Step notes on a nanobody against a MoaD/ThiS family protein

The target is a MoaD/ThiS family protein from a Thorarchaeota archaeon; proteins of this family are typically small sulfur carriers with a ubiquitin-like fold. The binder is a nanobody, numbered here sequentially along the chain shown. Structures and outcomes alike are computed, not measured: a model generates each interface, and binding effects are predicted from it.

Target sequence: MSVTIILRGSIAVHVKLSRYDVEIGDDTILREVLQTLVGKFTEIQHFWSTPDLIDRDTLVLLNETDIGLTGGLDSKVSQGDIIIILPLVHGG

Starting binder sequence: QVQLVESGGGLVQAGDSLRLSCAASGLSISTYIMGWFRQAPGREREFVASIYRDKVLDYGTDSVKGRFAISRDNAKNTMYLQMNSLKPEDTAVYYCAAEGILSPEQGYEYWGQGTQVTVSS

This is the structural model for those sequences.
């Protein structure tokens, strides 16, 4: 079972791929997916070392829905889910 | 049939403000990354700002940041660019564009025809 992570915006020019597949098991939550992402892909780890930093700095969508509406980093994930990471401008 | 139509351009004095509008039909702006670009004569088209839903994603340069504000009204299916403290170097044709969220490799798929902004000193 796997989910797809799509990186958008300015960070996409600094990484090798715009799409990443992450293997999941039963009862997997988004925090665990993001932990795998930053741990497995060195180019990602240079920007964010933890799921909390990703959540702080980006808009995270689970199947085009803001994770704030699905449980934040505790959101449940399933086979074939698409996670989009959109870096945000902080401040003006 | 998708259309993006810019309006609100014109001739203004340095220091003035303008608000550009981008009215969309044939697509819902709530499902696209929406962007503003500009092109001055003899120069390459340059990115100005982008927005997804109610979140500003980026501004193209420091000179634009703080003077320009991108926004949208989903009920009117319209994106805006508020341009304050205009300078002669802001003179350009301004374009709105739309990019799909799921296919980053495609870039901006739909473009408006542009609206001229001219800032005199």
């Amino acid at each position: 079972m796997s989910v797809t992570i799509i990186l958008r915006g300015s960070i996409a020019v600094h990484v090798k791929l715009s799409r990443y597949d992450v293997e999941i098991g039963d009862d997997t939550i988004l925090r665990e997916v993001l932990q795998t992402l930053v741990g497995k892909f060195t180019e990602i780890q240079h920007f964010w070392s933890t799921p909390d930093l990703i959540d702080r700095d980006t808009l995270v969508l689970l199947n085009e829905t803001d994770i704030g509406l699905t449980g934040g980093l505790d959101s449940k994930v399933s086979q074939g889910d698409i996670i989009i990471i959109l870096p945000l401008v902080h401040g003006g | 049939q998708v259309q993006l139509v810019e309006s609100g351009g014109g001739l203004v004095q340095a220091g003035d403000s303008l608000r550009l509008s981008c009215a969309a039909s044939g697509l819902s702006i709530s499902t696209y990354i929406m962007g503003w670009f500009r092109q001055a004569p003899g120069r390459e088209r340059e990115f100005v700002a982008s927005i997804y839903r109610d979140k500003v994603l980026d501004y193209g340069t420091d000179s634009v940041k703080g003077r320009f504000a991108i926004s949208r009204d989903n009920a009117k299916n319209t994106m805006y660019l508020q341009m304050n403290s205009l300078k002669p170097e802001d003179t350009a044709v301004y374009y709105c564009a739309a990019e799909g969220i799921l296919s980053p490799e495609q870039g901006y798929e739909y473009w408006g025809q542009g609206t001229q902004v001219t800032v005199s000193s």

The starting binder sits on a target surface that is greasy in the middle and charged around it. Target residues Leu59, Leu61, Ile84 and Leu86 form the greasy part, with Arg8, Arg19 and Glu64 close by. From the binder's second loop, Tyr52 packs on Leu59, Leu61 and Leu86, Leu57 packs on Leu86, Lys55 lies against Leu88, and the Arg53 side chain hydrogen-bonds to the backbone of Glu64. From the third loop, Glu99 forms a salt bridge with Arg8 and Glu105 one with Arg19. Ile101 packs on Glu64, Ile84 and Leu86, Leu102 on Ile82, and Pro104 on Ile6, Arg8 and Ser18. The backbones of Gly100 and Ile101 bond to Arg8, and that of Leu102 to Arg19. This is the current lead as the steps begin.

The first step is p.Ile33Asp, in the binder's first loop. Ile33 only grazes target residues Arg8 and Leu86. Against the target, the p.Ile33Asp variant is predicted to perform far worse than the current lead, which stays. The model finds no placement it trusts, so there are no new contacts to read. A likely reason is that a charged, water-loving side chain is costly so close to Leu86.

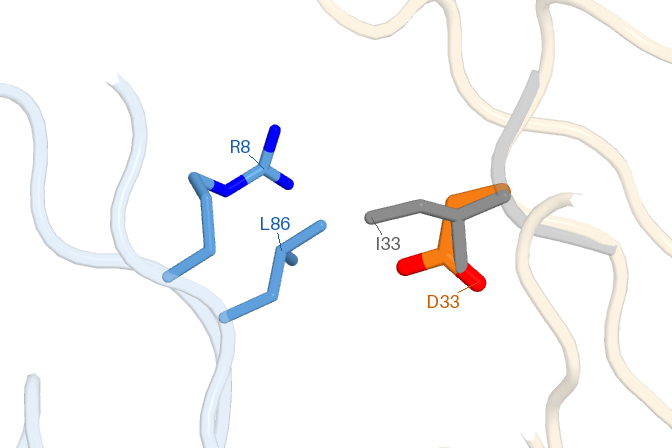
Close-up of p.Ile33Asp laid onto the earlier design's pose, with the old side chain gray, the new one orange, and target residues Arg8 and Leu86 blue. The close-ups each come from a single predicted structure, whose polar contacts are dashed; the text counts only contacts that most of the models share.

The next step combines p.Ile29Leu, p.Gly100Ser, p.Glu105Gly and p.Gln106Glu. Ile29 and Gln106 have no steady contact with the target, the Gly100 backbone bonds to Arg8, and Glu105 holds its salt bridge with Arg19. What the four replacements do together, by prediction, is reduce binding, and the lead is unchanged. No reliable pose emerges. Glycine at 105 cannot keep the charge pairing with Arg19, which may contribute, but the four effects cannot be separated.

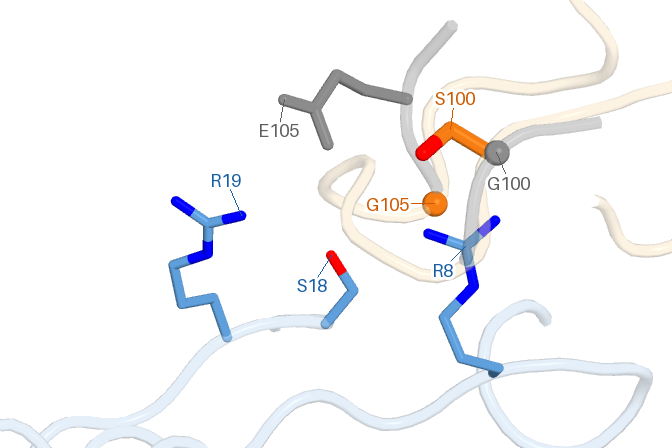
Close-up of p.Gly100Ser and p.Glu105Gly, with target residues Arg8, Ser18 and Arg19.

Now p.Ile101Leu, alone. Ile101 sits in the third loop, packing on Glu64, Ile84 and Leu86 while its backbone bonds to Arg8. The p.Ile101Leu variant of the binder keeps its predicted affinity, about level with the lead, and is not carried forward. Leu101 retains the backbone bond and the packing on Ile84 and Leu86 but gives up Glu64; nearby, Glu99 now packs on Arg8 and Leu102 on Ile84. The two side chains are similar in size and greasiness, which plausibly explains the small effect.

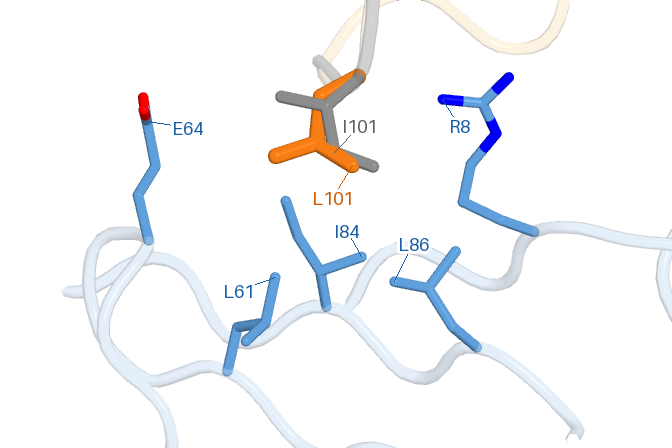
Close-up of p.Ile101Leu, with target residues Arg8, Leu61, Glu64, Ile84 and Leu86.

Another combined step brings p.Ile33Glu, p.Leu57Val, p.Glu99Gln and p.Ile101Glu. In the lead, Ile33 skims Arg8 and Leu86, Leu57 packs on Leu86, Glu99 pairs with Arg8, and Ile101 has the contacts just described. The form carrying all four is predicted to grip the target far less tightly, and the lead stays. The interface cannot be placed with confidence. Two acids entering greasy positions while Glu99 loses its charge would be expected to hurt, though no single replacement can be blamed.

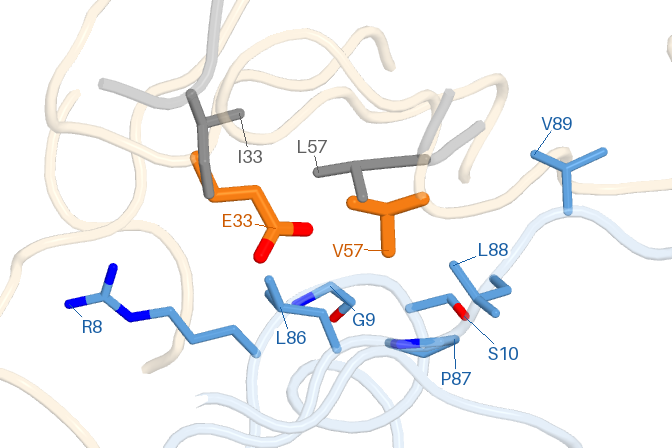
Close-up of p.Leu57Val and p.Ile33Glu, with target residues Arg8, Gly9, Ser10, Leu86, Pro87, Leu88 and Val89.

p.Glu99Asp changes only the residue that forms the salt bridge with Arg8. Swap in p.Glu99Asp and the binder ends up, by prediction, a weaker binder; the lead is kept. Its pose is not dependable. Aspartate has the same charge on a shorter side chain, so reach toward Arg8 is the probable problem.

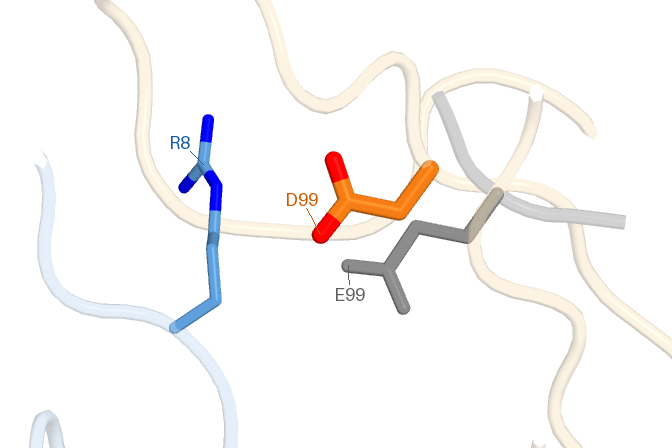
Close-up of p.Glu99Asp, with target residue Arg8.

Four replacements arrive together next: p.Tyr52Phe, p.Lys55Tyr, p.Leu102Thr and p.Gln106Pro. Tyr52 packs on Leu59, Leu61 and Leu86, Lys55 on Leu88, and Leu102 on Ile82 with a backbone bond to Arg19; Gln106 touches nothing steadily. Against the target, this variant is predicted to perform better than the current lead and takes its place. Phe52 keeps all of Tyr52's packing, Tyr55 adds Leu59 to Leu88, and Pro106 reaches Arg8 and Ser18. Thr102 is left with only glancing contacts, and Pro104 no longer packs on Ile6 or Arg8. The added packing by Tyr55 and Pro106 may outweigh those losses, but the gain belongs to the set.

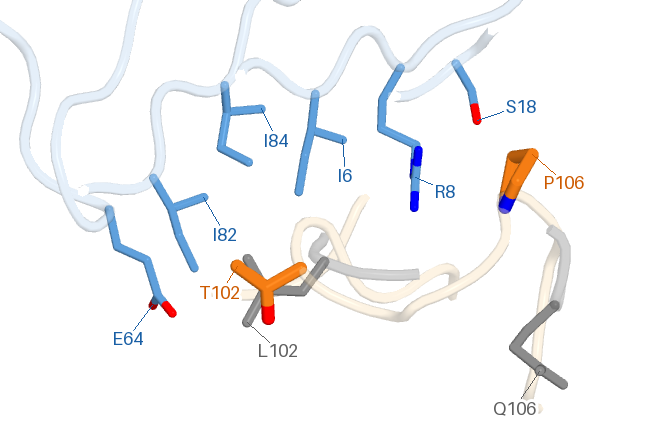
Close-up of p.Leu102Thr and p.Gln106Pro, with target residues Ile6, Arg8, Ser18, Glu64, Ile82 and Ile84.

p.Leu57Met is made on this new lead, where Leu57 packs on Leu86. What p.Leu57Met does, basically, is leave predicted binding about as it was, so the lead does not change. Met57 still packs on Leu86 and adds a backbone-to-backbone bond with Val89, while Ile33 loses Leu86 and Asp58 loses Val89. One greasy, flexible side chain replaces another of similar size, which fits the flat result.

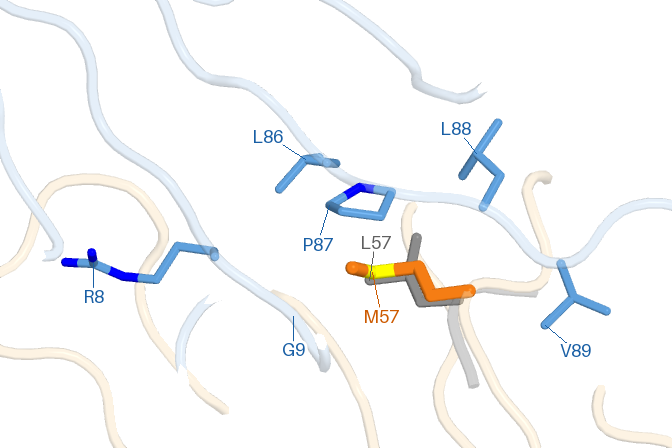
Close-up of p.Leu57Met, with target residues Arg8, Gly9, Leu86, Pro87, Leu88 and Val89.

p.Ile101Leu returns, now on the changed background, where Ile101 packs only on Ile84. This time the variant is predicted to gain affinity, and it becomes the current lead. Leu101 packs on both Ile84 and Leu86 and its backbone bonds to Arg8. Around it, Thr102 packs on Ile6, the Ser103 side chain bonds to Arg8, and Pro106 touches Ala12, while Glu105 loses a backbone bond to Arg8. Recovered greasy contact with Leu86 is a reasonable explanation, and the value of this replacement seems to depend on its surroundings.

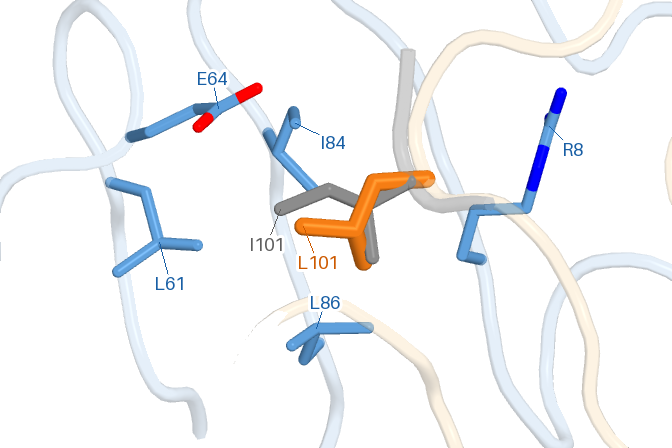
Close-up of p.Ile101Leu on the newer background, with target residues Arg8, Leu61, Glu64, Ile84 and Leu86.

The next set is p.Phe52Val, p.Arg53Lys, p.Ser103Asn and p.Pro104His. Phe52 packs on Leu59, Leu61 and Leu86; Arg53 bonds to the backbone of Glu64; Ser103 bonds to Arg8 through side chain and backbone, and to Arg19 through backbone; Pro104's backbone also bonds to Arg19. The form with all four is predicted to grip the target far less tightly, and the lead holds. No firm pose is available. Valine is much smaller than phenylalanine and would cover less of the greasy surface, one possible factor among four.

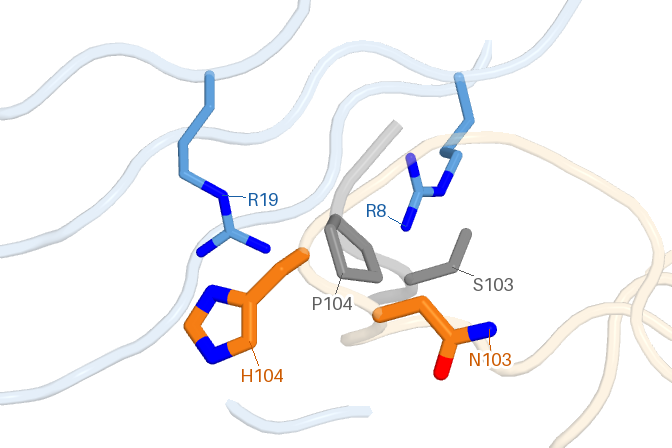
Close-up of p.Ser103Asn and p.Pro104His, with target residues Arg8 and Arg19.

p.Asp58Glu stands alone, at the end of the second loop, where Asp58 hydrogen-bonds to and packs on Ser10. Swap in p.Asp58Glu and the binder ends up a stronger binder, by prediction, and the new current lead. Glu58 keeps the Ser10 contacts, adds a bond to that residue's backbone, and packs on Pro87. Val56 gains a backbone bond with Val89, and Leu57 gains one with Leu88 plus packing on Pro87. In exchange, Ile33 loses Leu86, Phe52 loses Leu59 and Leu101 loses its backbone bond to Arg8. The longer acid probably reaches more of this edge.

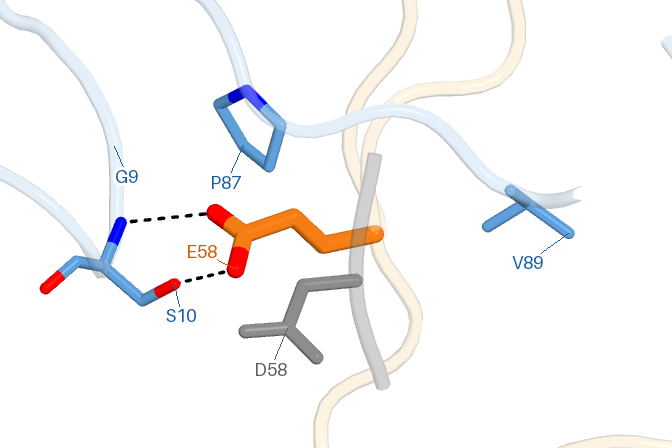
Close-up of p.Asp58Glu, with target residues Gly9, Ser10, Pro87 and Val89.

Here p.Tyr59Glu, p.Gly100Thr, p.Leu101Tyr and p.Pro104Leu go in together. Tyr59 packs on Val89, the Gly100 backbone bonds to Arg8, Leu101 packs on Glu64, Ile84 and Leu86, and Pro104 just brushes Arg19. Against the target, this variant is predicted to perform far worse than the lead, which remains. Glu59 has no steady contact. Tyr101 gains Leu61 and a bond to Glu64 but gives up Leu86; Thr100 keeps its backbone bond, and Leu104 packs on Ile6 and Arg19. Losing greasy contact at Val89 and Leu86 may matter, yet the new contacts elsewhere leave the size of the drop unexplained.

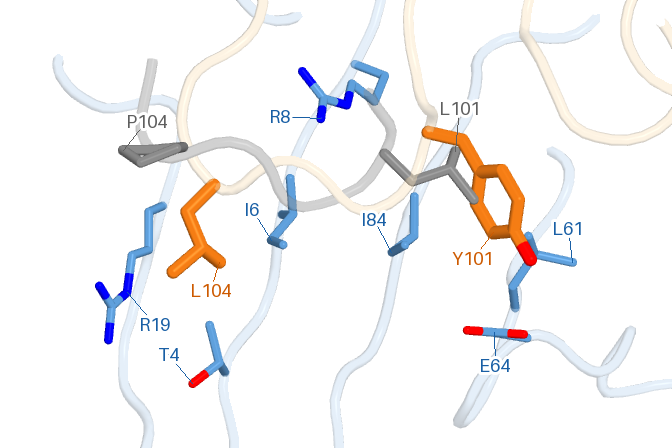
Close-up of p.Leu101Tyr and p.Pro104Leu, with target residues Thr4, Ile6, Arg8, Arg19, Leu61, Glu64 and Ile84.

p.Pro106Trp follows, at a third-loop position where Pro106 packs on Ser18. What p.Pro106Trp does, basically, is reduce predicted binding, so Pro106 stays. Trp106 spreads over Lys16, Leu17 and Ser18, and Leu101 regains its backbone bond to Arg8. The contacts grow while the prediction falls, so they do not explain the result.

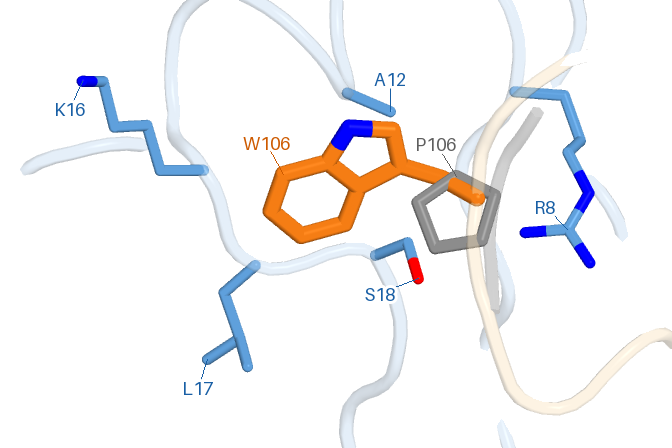
Close-up of p.Pro106Trp, with target residues Arg8, Ala12, Lys16, Leu17 and Ser18.

With p.Tyr55His, the residue changed is one that packs on Leu59, Asp66 and Leu88 and hydrogen-bonds to Asp66. The p.Tyr55His variant keeps its predicted affinity, near enough, and the lead is unchanged. His55 still packs on Leu59 and Leu88 but loses Asp66, while Leu101 regains its backbone bond to Arg8. Another flat aromatic ring seems able to cover the same leucines.

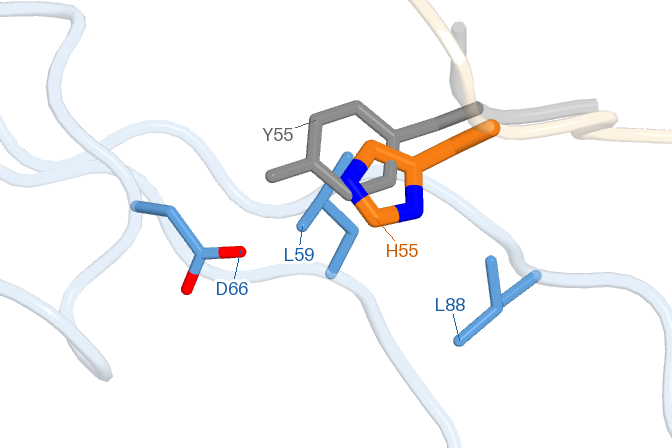
Close-up of p.Tyr55His, with target residues Leu59, Asp66 and Leu88.

p.Pro104Glu alters a residue that has only slight contact with Arg19. The p.Pro104Glu form is predicted to grip the target about as tightly as the lead, which is retained. Glu104 makes only light contact with Ser18 and Arg19. With so little touching before or after, a small effect is unsurprising, even with an acid placed near an arginine.

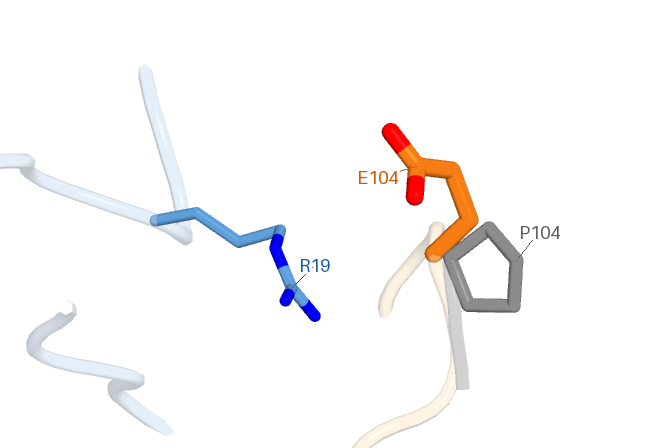
Close-up of p.Pro104Glu, with target residue Arg19.

The following step joins p.Tyr55Gly, p.Leu57Lys, p.Tyr59Trp and p.Glu105Asp. Tyr55 covers Leu59, Asp66 and Leu88; Leu57 packs on Leu86 and Pro87 and has backbone bonds with Leu88 and Val89; Tyr59 packs on Val89; Glu105 barely meets Arg8. Swap in all four and the binder ends up far weaker, by prediction, leaving the lead in place. No trustworthy pose results. Glycine removes an aromatic side chain and lysine puts charge beside Leu86, both plausible costs, but the shares remain unknown.

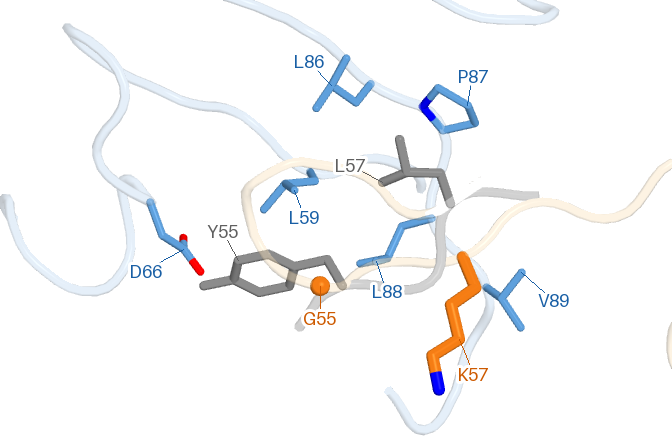
Close-up of p.Leu57Lys and p.Tyr55Gly laid onto the earlier design's pose, with target residues Leu59, Asp66, Leu86, Pro87, Leu88 and Val89.

p.Leu101Phe replaces the leucine that packs on Glu64, Ile84 and Leu86. Against the target, the p.Leu101Phe variant is predicted to perform worse than the current lead, and Leu101 is kept. Phe101 packs on Arg8 and Ile84 but not on Glu64 or Leu86. Gly100 loses its backbone bond to Arg8, and Thr102 loses both its packing on Ile6 and its backbone bond to Arg19; Pro104 gains a backbone bond to Ser18. The bulkier ring probably fits less well here and disturbs its neighbours.

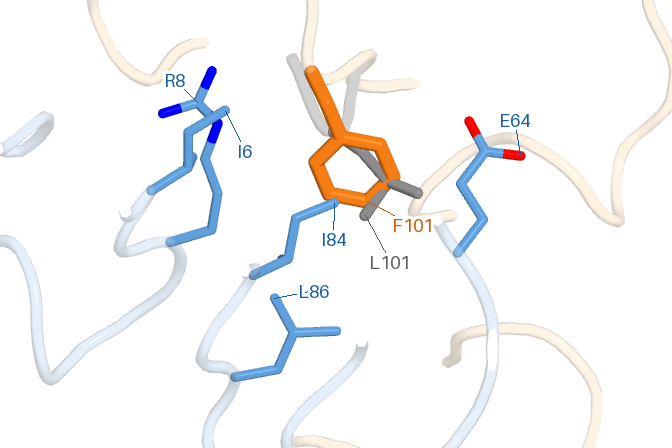
Close-up of p.Leu101Phe, with target residues Ile6, Arg8, Glu64, Ile84 and Leu86.

The steps end here, and the overall best is the lead set by p.Asp58Glu. Relative to the starting binder it carries Phe52, Tyr55, Glu58, Leu101, Thr102 and Pro106. It is predicted to bind far better than the start, with a confidently modelled interface.

Final binder sequence: QVQLVESGGGLVQAGDSLRLSCAASGLSISTYIMGWFRQAPGREREFVASIFRDYVLEYGTDSVKGRFAISRDNAKNTMYLQMNSLKPEDTAVYYCAAEGLTSPEPGYEYWGQGTQVTVSS

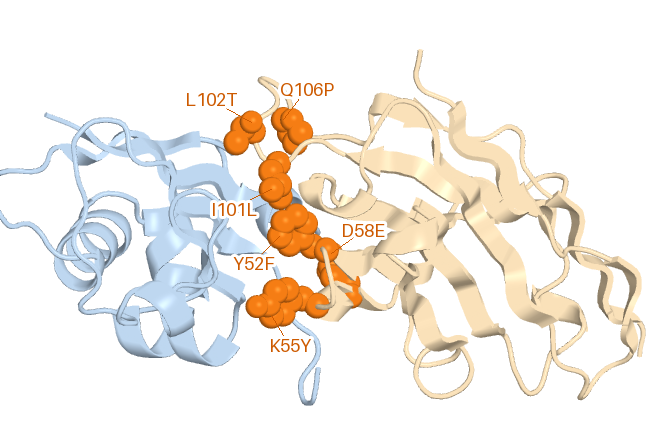
The whole final complex, target pale blue and binder pale orange, with the side chains that differ from the start shown as orange spheres.

What this target wants from a binder, as far as the predictions favor anything, is a greasy centre with well-placed charge around it. Position 101 faces Ile84 and Leu86 and favors leucine; phenylalanine is predicted to be worse, and tyrosine and glutamate appear only in sets that fail to improve. Position 57, against Leu86, accepts leucine or methionine. Position 52 carries an aromatic ring over Leu61 and Leu86, and position 55 suits tyrosine or histidine over Leu59 and Leu88, though the arrival of Phe52 and Tyr55 was never separated from their companions.

Charge pays where it has a partner. Glutamate at 99 meets Arg8, and the shorter aspartate is predicted to be weaker; glutamate at 58 reaches Ser10 and Pro87 and is favored over aspartate. Arg53, bonding to the backbone of Glu64, is worth keeping, with the caution that its only replacement came in a group. Position 104 tolerates glutamate, and at 106 the compact proline is favored over tryptophan.

The thing to avoid most clearly is an acid at position 33, beside Leu86: aspartate alone is predicted to be very costly. Charge at 57 or 101 and loss of the side chain at 55 look risky too, but those cases rest on combined replacements. More contact is not a reliable guide by itself, as Trp106 shows.